The starting design was an antibody Fv set against a patch of helices, loops and a short strand on HxpB, a hexitol phosphatase from Gammaproteobacteria.

Target sequence: CCSEVSISPLFRWPNSVCHFMREAVALCKEQGLLVGLASASPLHMLEKVLTMFDLRDSFDALASAEKLPYSKPHPQVYLDCAAKLGVDPLTCVALEDSVNGMIASKAARMRSIVVPAPEAQNDPRFVLANVKLSSLTELTAKDLLG

Starting design: VH: QVQLQESGPGLVKPSETLSLTCTVSGFSLRGRRWHWVRQAPGKGLEWLGVIVARGYATYNTPFTSRLTISVDTSKNQFSLKLSSVTAADTAVYYCARVGSMRFDHWGQGTLVTVSS VL: EIVLTQSPDFQSVTPKEKVTITCRASQSIDTELHWYQQKPDQSPKLLIKHASKLVSGIPSRFSGSGSGTDFTLTINSLEAEDAATYYCQQYFQYPYTFGQGTKLEIK

Structure prediction before any mutation:
């Protein structure tokens, strides 16, 4: 009952990614899931970006790796996110776009759904993910619930 | 719409177990976090713990040895049991929902008095 | 555990005056703080979310500000119905904690 998506810095987050994020969060909420954000960005930047896109209230927890000894692929930011949500990491699913993020989520013992960047779609390391999608538009309730 | 209502005995003897149930109507237990908060007479609010619909609970540190929070999804209810009570546990007990990291719905509260 | 300290504990205020209540956190909580109002024999009611966002249906005379460790709830032009106890609450991490409360009374 946890969905995690890496958020790019403000300058790199296009409107189309924001739109798909809204739809993914809405799908999670429809399935009765809690939604968290686990990111390397400082907490105040996560808050600003989510506020800018009017998504702040859509997240039930924000976790930052900024002050942690290690960021992704270390699982701690995902473990912190699950703790803030008040849920067992084993019941969580993570959405990721990077190999490091996928590894972090799997090390936290979560299910991992990857939506790799176009240039990384063929990276063989993504075989570790439970589900690999070409685009967030392909995300289904079955993908989330497993 | 969403309503939370606490129920249970208003008087509990010292050393016994305080037991309360929160009945939720107008909303499923899934997708939100369900909390217990108490307030001793004339005192401030004290967070006791939280549970999610799948049964995972987290407790405030002083209560870990004697507090149990549980959920019954078939009845859309969640419950609190506090063992070995003393007069210090006399309080109004609230159940509450957290959505988007905030307490957005509260029960009306029920006073539980611990007395011989 | 994150301790929230409110000031003042109690204030008696003339109607139409401006009221300021402060909440100080023992560590930075960014803007992850809410304000609640509790009237006698009632459950708490959310006023301000995320330090500064007014909740729908709450009168505009209420406002909130602050980040990091210092936060303020302001009531412009106090009304008689605002006599209540006010609590700040952090949601930065478990255990969730509340300030000790600020009781406002009308002179």
């Amino acid at each position: 009952c946890c969905s995690e998506v890496s958020i790019s810095p403000l300058f790199r987050w296009p409107n189309s990614v924001c739109h798909f994020m809204r739809e993914a969060v809405a799908l999670c909420k429809e399935q009765g899931l809690l939604v968290g954000l686990a990111s390397a960005s400082p907490l105040h930047m996560l808050e600003k970006v989510l506020t800018m896109f009017d998504l702040r209230d859509s997240f039930d927890a924000l976790a930052s790796a900024e002050k942690l000894p290690y960021s992704k692929p270390h699982p701690q930011v995902y473990l912190d996110c699950a703790a803030k949500l008040g849920v067992d990491p084993l019941t969580c699913v993570a959405l990721e776009d990077s190999v490091n993020g996928m590894i972090a989520s799997k090390a936290a013992r979560m299910r991992s759904i990857v939506v790799p960047a176009p240039e990384a779609q063929n990276d063989p390391r993504f075989v570790l993910a439970n589900v690999k999608l070409s685009s967030l538009t392909e995300l289904t309730a079955k993908d989330l619930l497993g | 719409q969403v309503q939370l209502q606490e129920s249970g005995p208003g008087l509990v003897k010292p050393s016994e177990t305080l037991s309360l149930t929160c009945t939720v109507s107008g909303f499923s237990l899934r997708g939100r976090r369900w909390h217990w908060v108490r307030q001793a007479p004339g005192k401030g609010l004290e967070w006791l713990g939280v549970i999610v619909a799948r049964g995972y609970a987290t407790y405030n540190t002083p209560f870990t040895s004697r507090l149990t929070i549980s959920v019954d999804t078939s009845k859309n209810q969640f419950s609190l049991k506090l063992s070995s009570v003393t007069a210090a546990d006399t309080a109004v007990y609230y159940c509450a929902r957290v959505g988007s990291m905030r307490f957005d719905h509260w029960g009306q509260g029920t006073l539980v008095t611990v007395s011989s | 555990e994150i301790v929230l300290t409110q000031s003042p504990d109690f204030q008696s205020v003339t109607p139409k005056e401006k009221v300021t209540i402060t909440c100080r956190a023992s560590q930075s909580i960014d803007t992850e703080l809410h304000w609640y109002q509790q009237k006698p024999d009632q459950s708490p009611k959310l006023l301000i979310k995320h330090a500064s966002k007014l909740v729908s249906g709450i009168p505009s005379r209420f406002s909130g500000s602050g980040s990091g460790t210092d936060f303020t709830l302001t009531i412009n032009s106090l009304e008689a119905e605002d006599a209540a106890t006010y609590y700040c609450q952090q949601y930065f991490q478990y255990p969730y904690t509340f300030g000790q409360g600020t009781k406002l009374e009308i002179k």

Every structure here was predicted, and every ranking reflects a model's assessment of the interface, with nothing measured. Residues are numbered sequentially along each chain, and those of the binder are marked VH or VL.

In CDR-H1, VH R30 hydrogen-bonded to the backbone of target Q31, VH G31 paired backbones with target G32, and VH R33 lay against target L34, D60 and L85. CDR-H2 covered the target loop from G86 to D88, while CDR-H3 sat over target D57, D60 and A61. VH R102 and VL K49 formed salt bridges with target D57. Alongside them, VL H50 and VL Y91 hydrogen-bonded to target R56, and VL D30 rested on target L43. Each new design was made from, and compared with, the best so far, called the incumbent.

The first design, VH R54V in CDR-H2, ranked worse than the start. The arginine had only grazed target C1 and T91, and with valine the binder could not be placed with confidence. Valine is short, branched and nonpolar, which may suit this edge of the interface poorly, but such faint contacts did not explain the result.

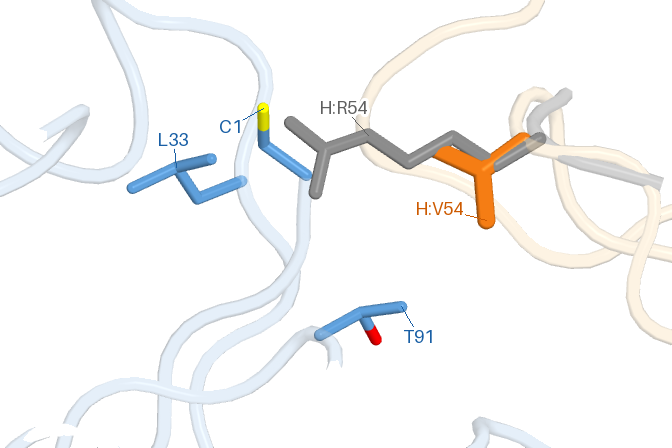
VH R54V is shown near target C1, L33 and T91, with the old side chain in gray, the new one in orange and target residues in blue. In every panel, a dashed line is a polar contact in that particular model; only those that persist from model to model count as bonds in the text.

VL Y94K, in CDR-L3, ranked far worse. The tyrosine had lightly brushed target A83, K84, L85 and G86, and the lysine design gave no reliable pose. A positive charge near target K84 could have been unwelcome, or the aromatic ring may have mattered more than its light contact suggested.

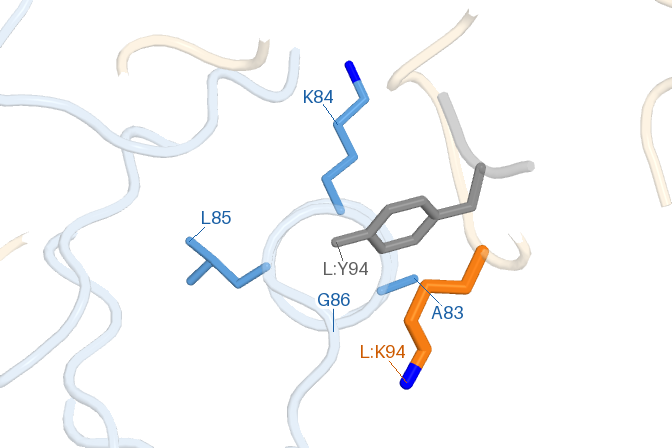
VL Y94K is shown beside target A83, K84, L85 and G86.

With VH G31N, the design ranked far worse than the incumbent. The glycine had made a backbone-to-backbone hydrogen bond with target G32, and no dependable arrangement emerged for its replacement. Glycine takes up little room and allows unusual backbone angles, so it plausibly let the two loops approach closely.

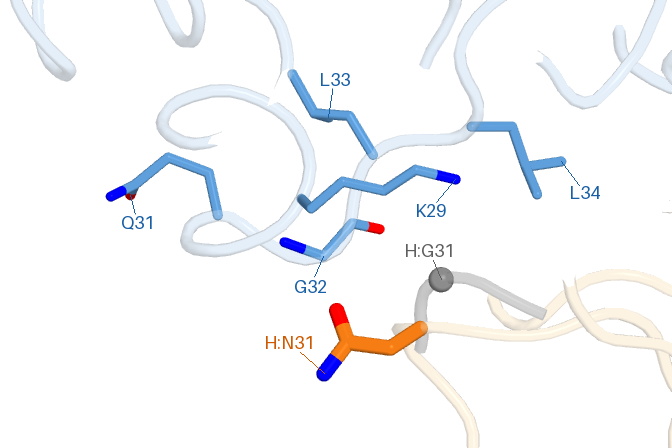
VH G31N is laid onto the earlier design's pose, with target K29, Q31, G32, L33 and L34.

The edit VH R33I also ranked far worse. Arginine had lain against target L34, D60 and L85 while hydrogen-bonding to the backbones of target D60 and K84. The isoleucine design's placement was uncertain. Isoleucine offers nonpolar surface but has neither arginine's reach nor its side-chain hydrogen-bond donors, which probably accounted for the loss.

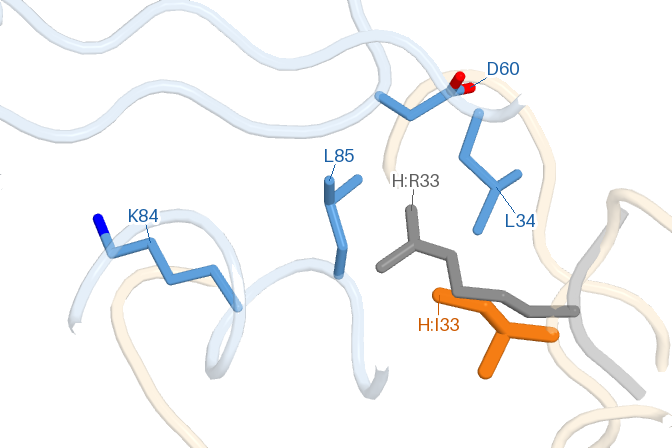
VH R33I appears among target L34, D60, K84 and L85.

In CDR-L1, VL D30E produced a design that ranked far worse. Aspartate had rested against target L43, whereas glutamate left the model unsure where the binder sat. Since the charge was unchanged, the likely issue was length: even one extra methylene can move a carboxylate out of a comfortable fit.

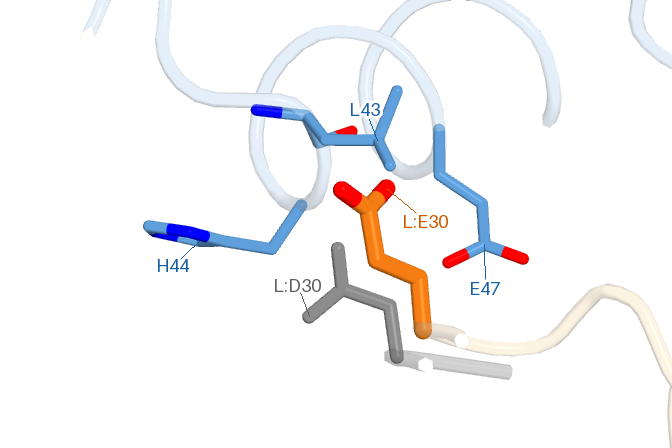
VL D30E is overlaid on the earlier design's pose, near target L43, H44 and E47.

VL K53E, in CDR-L2, ranked better and became the incumbent. Lysine and glutamate each made only glancing contact with target T51, so direct contacts did not account for the gain. Charge acts over longer distances, however, and with target R56 nearby, the reversal may have turned a repulsion into an attraction. The edit was carried forward.

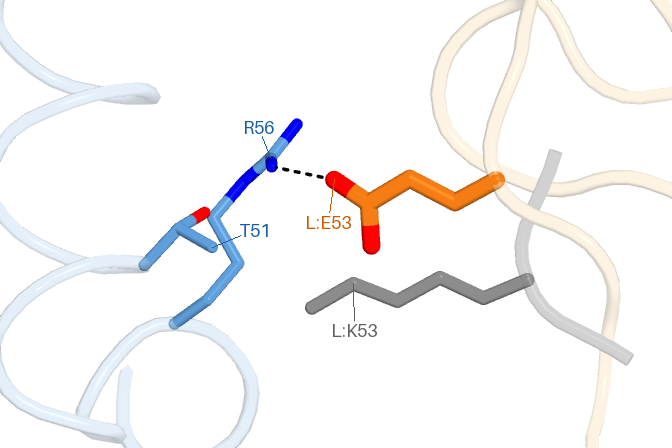
VL K53E is shown with target T51 and R56.

Against this new incumbent, VH G31K ranked far worse. The backbone hydrogen bond to target G32 disappeared, the lysine merely skimmed target K29, and the binder shifted. VH V52 gained contact with target L34, VH T58 bonded to the backbone of target G86, and VH S100 moved its hydrogen bond from the backbone of target D57 to the side chain. Meanwhile, VH R33 came away from target L85, and VH M101 from target F59. Taken with the asparagine result, this suggested that the close fit of CDR-H1 depended on glycine, and that new contacts elsewhere were no substitute.

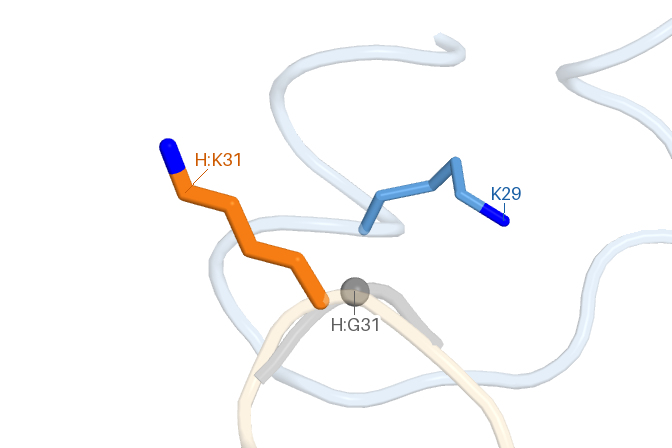
VH G31K is shown near target K29, with the old binder laid onto the new pose.

The design carrying VL Y94P ranked far worse. Tyrosine's faint contact with target A83 through G86 gave way to a complex that could not be modelled confidently. Proline restricts the backbone and may have reshaped CDR-L3, although it also shared with lysine the simple loss of the ring.

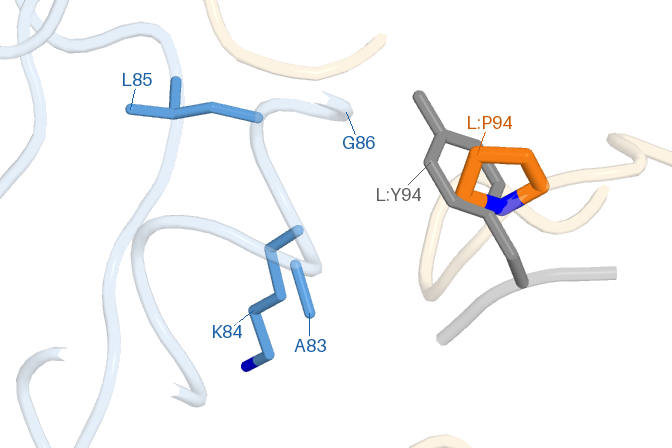
VL Y94P appears alongside target A83, K84, L85 and G86.

VH S100D, in CDR-H3, ranked far worse than the incumbent. Serine had nestled against target D57 and hydrogen-bonded to that residue's backbone, while its own backbone bonded to target D60. No trustworthy pose was found with aspartate. The edit removed a hydroxyl donor and brought a negative charge close to those target aspartates, and either change could have been costly.

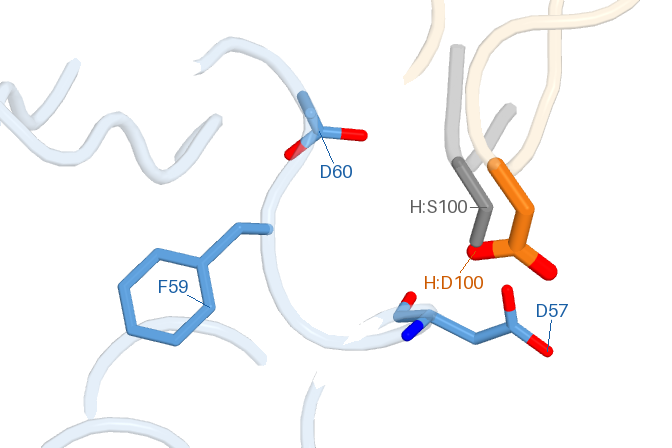
VH S100D is shown with target D57, F59 and D60.

At the same position, VH S100L ranked far worse too. Leucine still lay against target D57, but the hydrogen bonds were gone, and VH Y56 lost its contact with target V87. Because leucine is neutral, repulsion could not explain both results at this position. The common reading was that the site called for a small side chain able to donate a hydrogen bond.

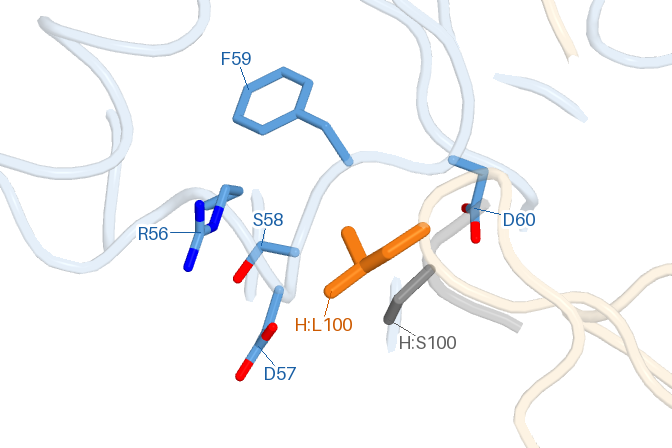
VH S100L is shown along target R56, D57, S58, F59 and D60.

With VL H50Q in CDR-L2, the design ranked far worse. Histidine had both pressed against target R56 and hydrogen-bonded to it, whereas glutamine lay against target E47. The hydrogen bond from VL T31 to target E47 was lost, as were the contacts of VH M101 with target F59 and L62. Glutamine can form hydrogen bonds too, but its flexible chain apparently could not stand in for a flat ring beside the arginine.

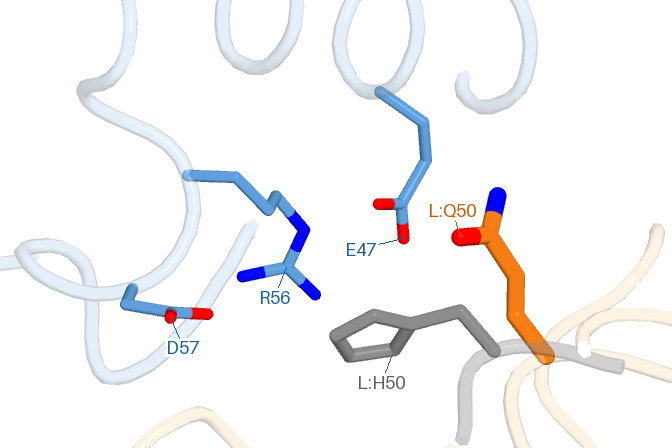
VL H50Q appears with target E47, R56 and D57.

VL E53Y ranked far worse, so the glutamate stayed. Where glutamate had scarcely reached target T51, tyrosine settled against target E47. VL H50 also gained contact with target E47, while VH M101 lost target F59. Glutamate had now outranked both a positive and a neutral residue here, suggesting that negative charge counted for more than added packing.

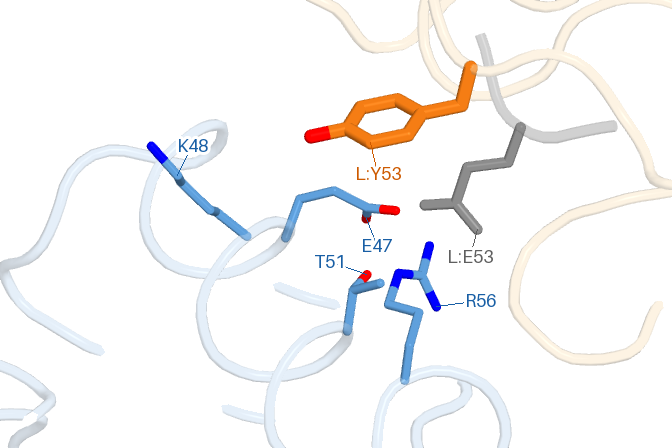
VL E53Y is shown among target E47, K48, T51 and R56.

Back in CDR-L3, VL Y94D ranked far worse. The tyrosine had only skirted target A83 through G86, yet with aspartate the binder's position was again unresolved. Positive, negative and conformationally restricted replacements had all fared badly, which pointed to tyrosine's size or shape, though its sparse contacts did not show why.

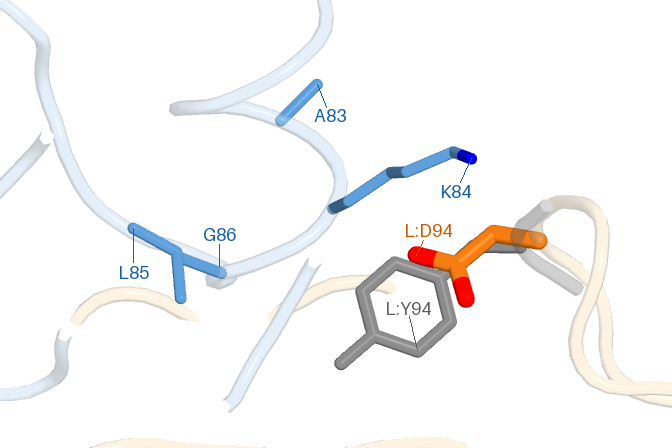
VL Y94D is shown next to target A83, K84, L85 and G86.

In the same loop, VL F92D ranked better, making VL K53E + VL F92D the incumbent. Phenylalanine had leaned on target L43. Aspartate instead formed a salt bridge with target K84, and its backbone hydrogen-bonded to the same lysine. Pairing that positive charge seemed to be worth more than the hydrophobic contact given up.

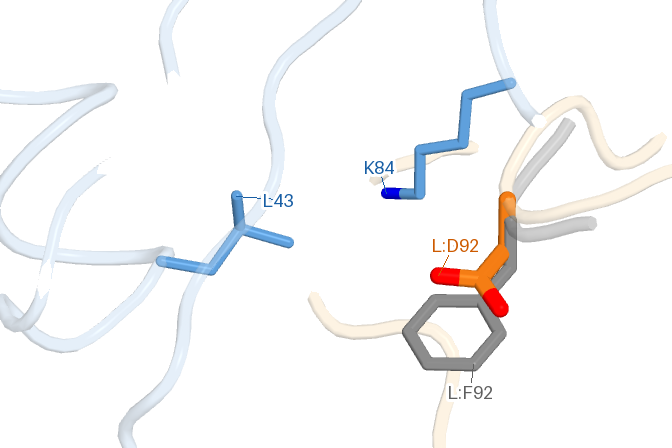
VL F92D appears with target L43 and K84.

VH R54N ranked better than that incumbent and was kept. The arginine had by then been lying against target C1, C2 and T91, while asparagine only just reached target C1 and T91. Elsewhere, VH R33 gained a hydrogen bond to the backbone of target L85, and VL D92 lost its backbone bond to target K84. A shorter, uncharged side chain may have let VH settle more favorably. Valine had ranked worse here, albeit in an earlier background, so polarity or shape probably mattered as well as size.

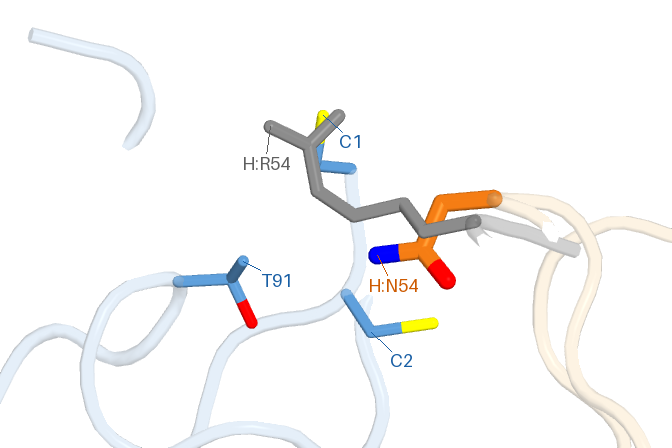
VH R54N is shown near target C1, C2 and T91.

The best design overall was VH R54N + VL K53E + VL F92D, which ranked far better than the start and had a confidently predicted interface.

Final design: VH: QVQLQESGPGLVKPSETLSLTCTVSGFSLRGRRWHWVRQAPGKGLEWLGVIVANGYATYNTPFTSRLTISVDTSKNQFSLKLSSVTAADTAVYYCARVGSMRFDHWGQGTLVTVSS VL: EIVLTQSPDFQSVTPKEKVTITCRASQSIDTELHWYQQKPDQSPKLLIKHASELVSGIPSRFSGSGSGTDFTLTINSLEAEDAATYYCQQYDQYPYTFGQGTKLEIK

In this complex, VL E53 formed a salt bridge with target R56, consistent with the electrostatic reading of that edit. VL D92 and VL E32 paired with target K84, VL D30 paired with target K67, and VL Y94 rested on target G86.

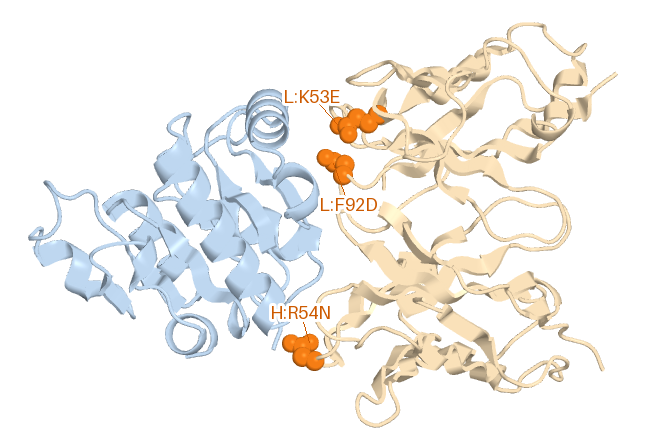
The whole final complex is shown with the target in pale blue, the binder in pale orange and the side chains that differ from the start as orange spheres.

Overall, the predictions favored a VH that fitted closely to the target's exposed backbone. That meant glycine at VH 31 against target G32, a long hydrogen-bonding arginine at VH 33 reaching target D60, K84 and L85, and a small serine at VH 100 beside target D57. At the rim, a compact polar asparagine was preferred at VH 54. Packing by VH V52, VH Y56 and VH M101, and salt bridges from VH R102 and VL K49 to target D57, also carried the modelled interface, though no edit tested them.

In VL, the predictions favored acidic side chains facing the target's basic ones: glutamate at VL 53, aspartate at VL 92, and aspartate over the longer glutamate at VL 30. They also favored keeping the rings of VL H50 and VL Y94. The changes to avoid, for predicted binding, were adding bulk at VH 31 or VH 100, putting branched nonpolar residues at VH 33 or VH 54, giving up the negative charge at VL 53, and replacing a ring merely because its contacts looked slight.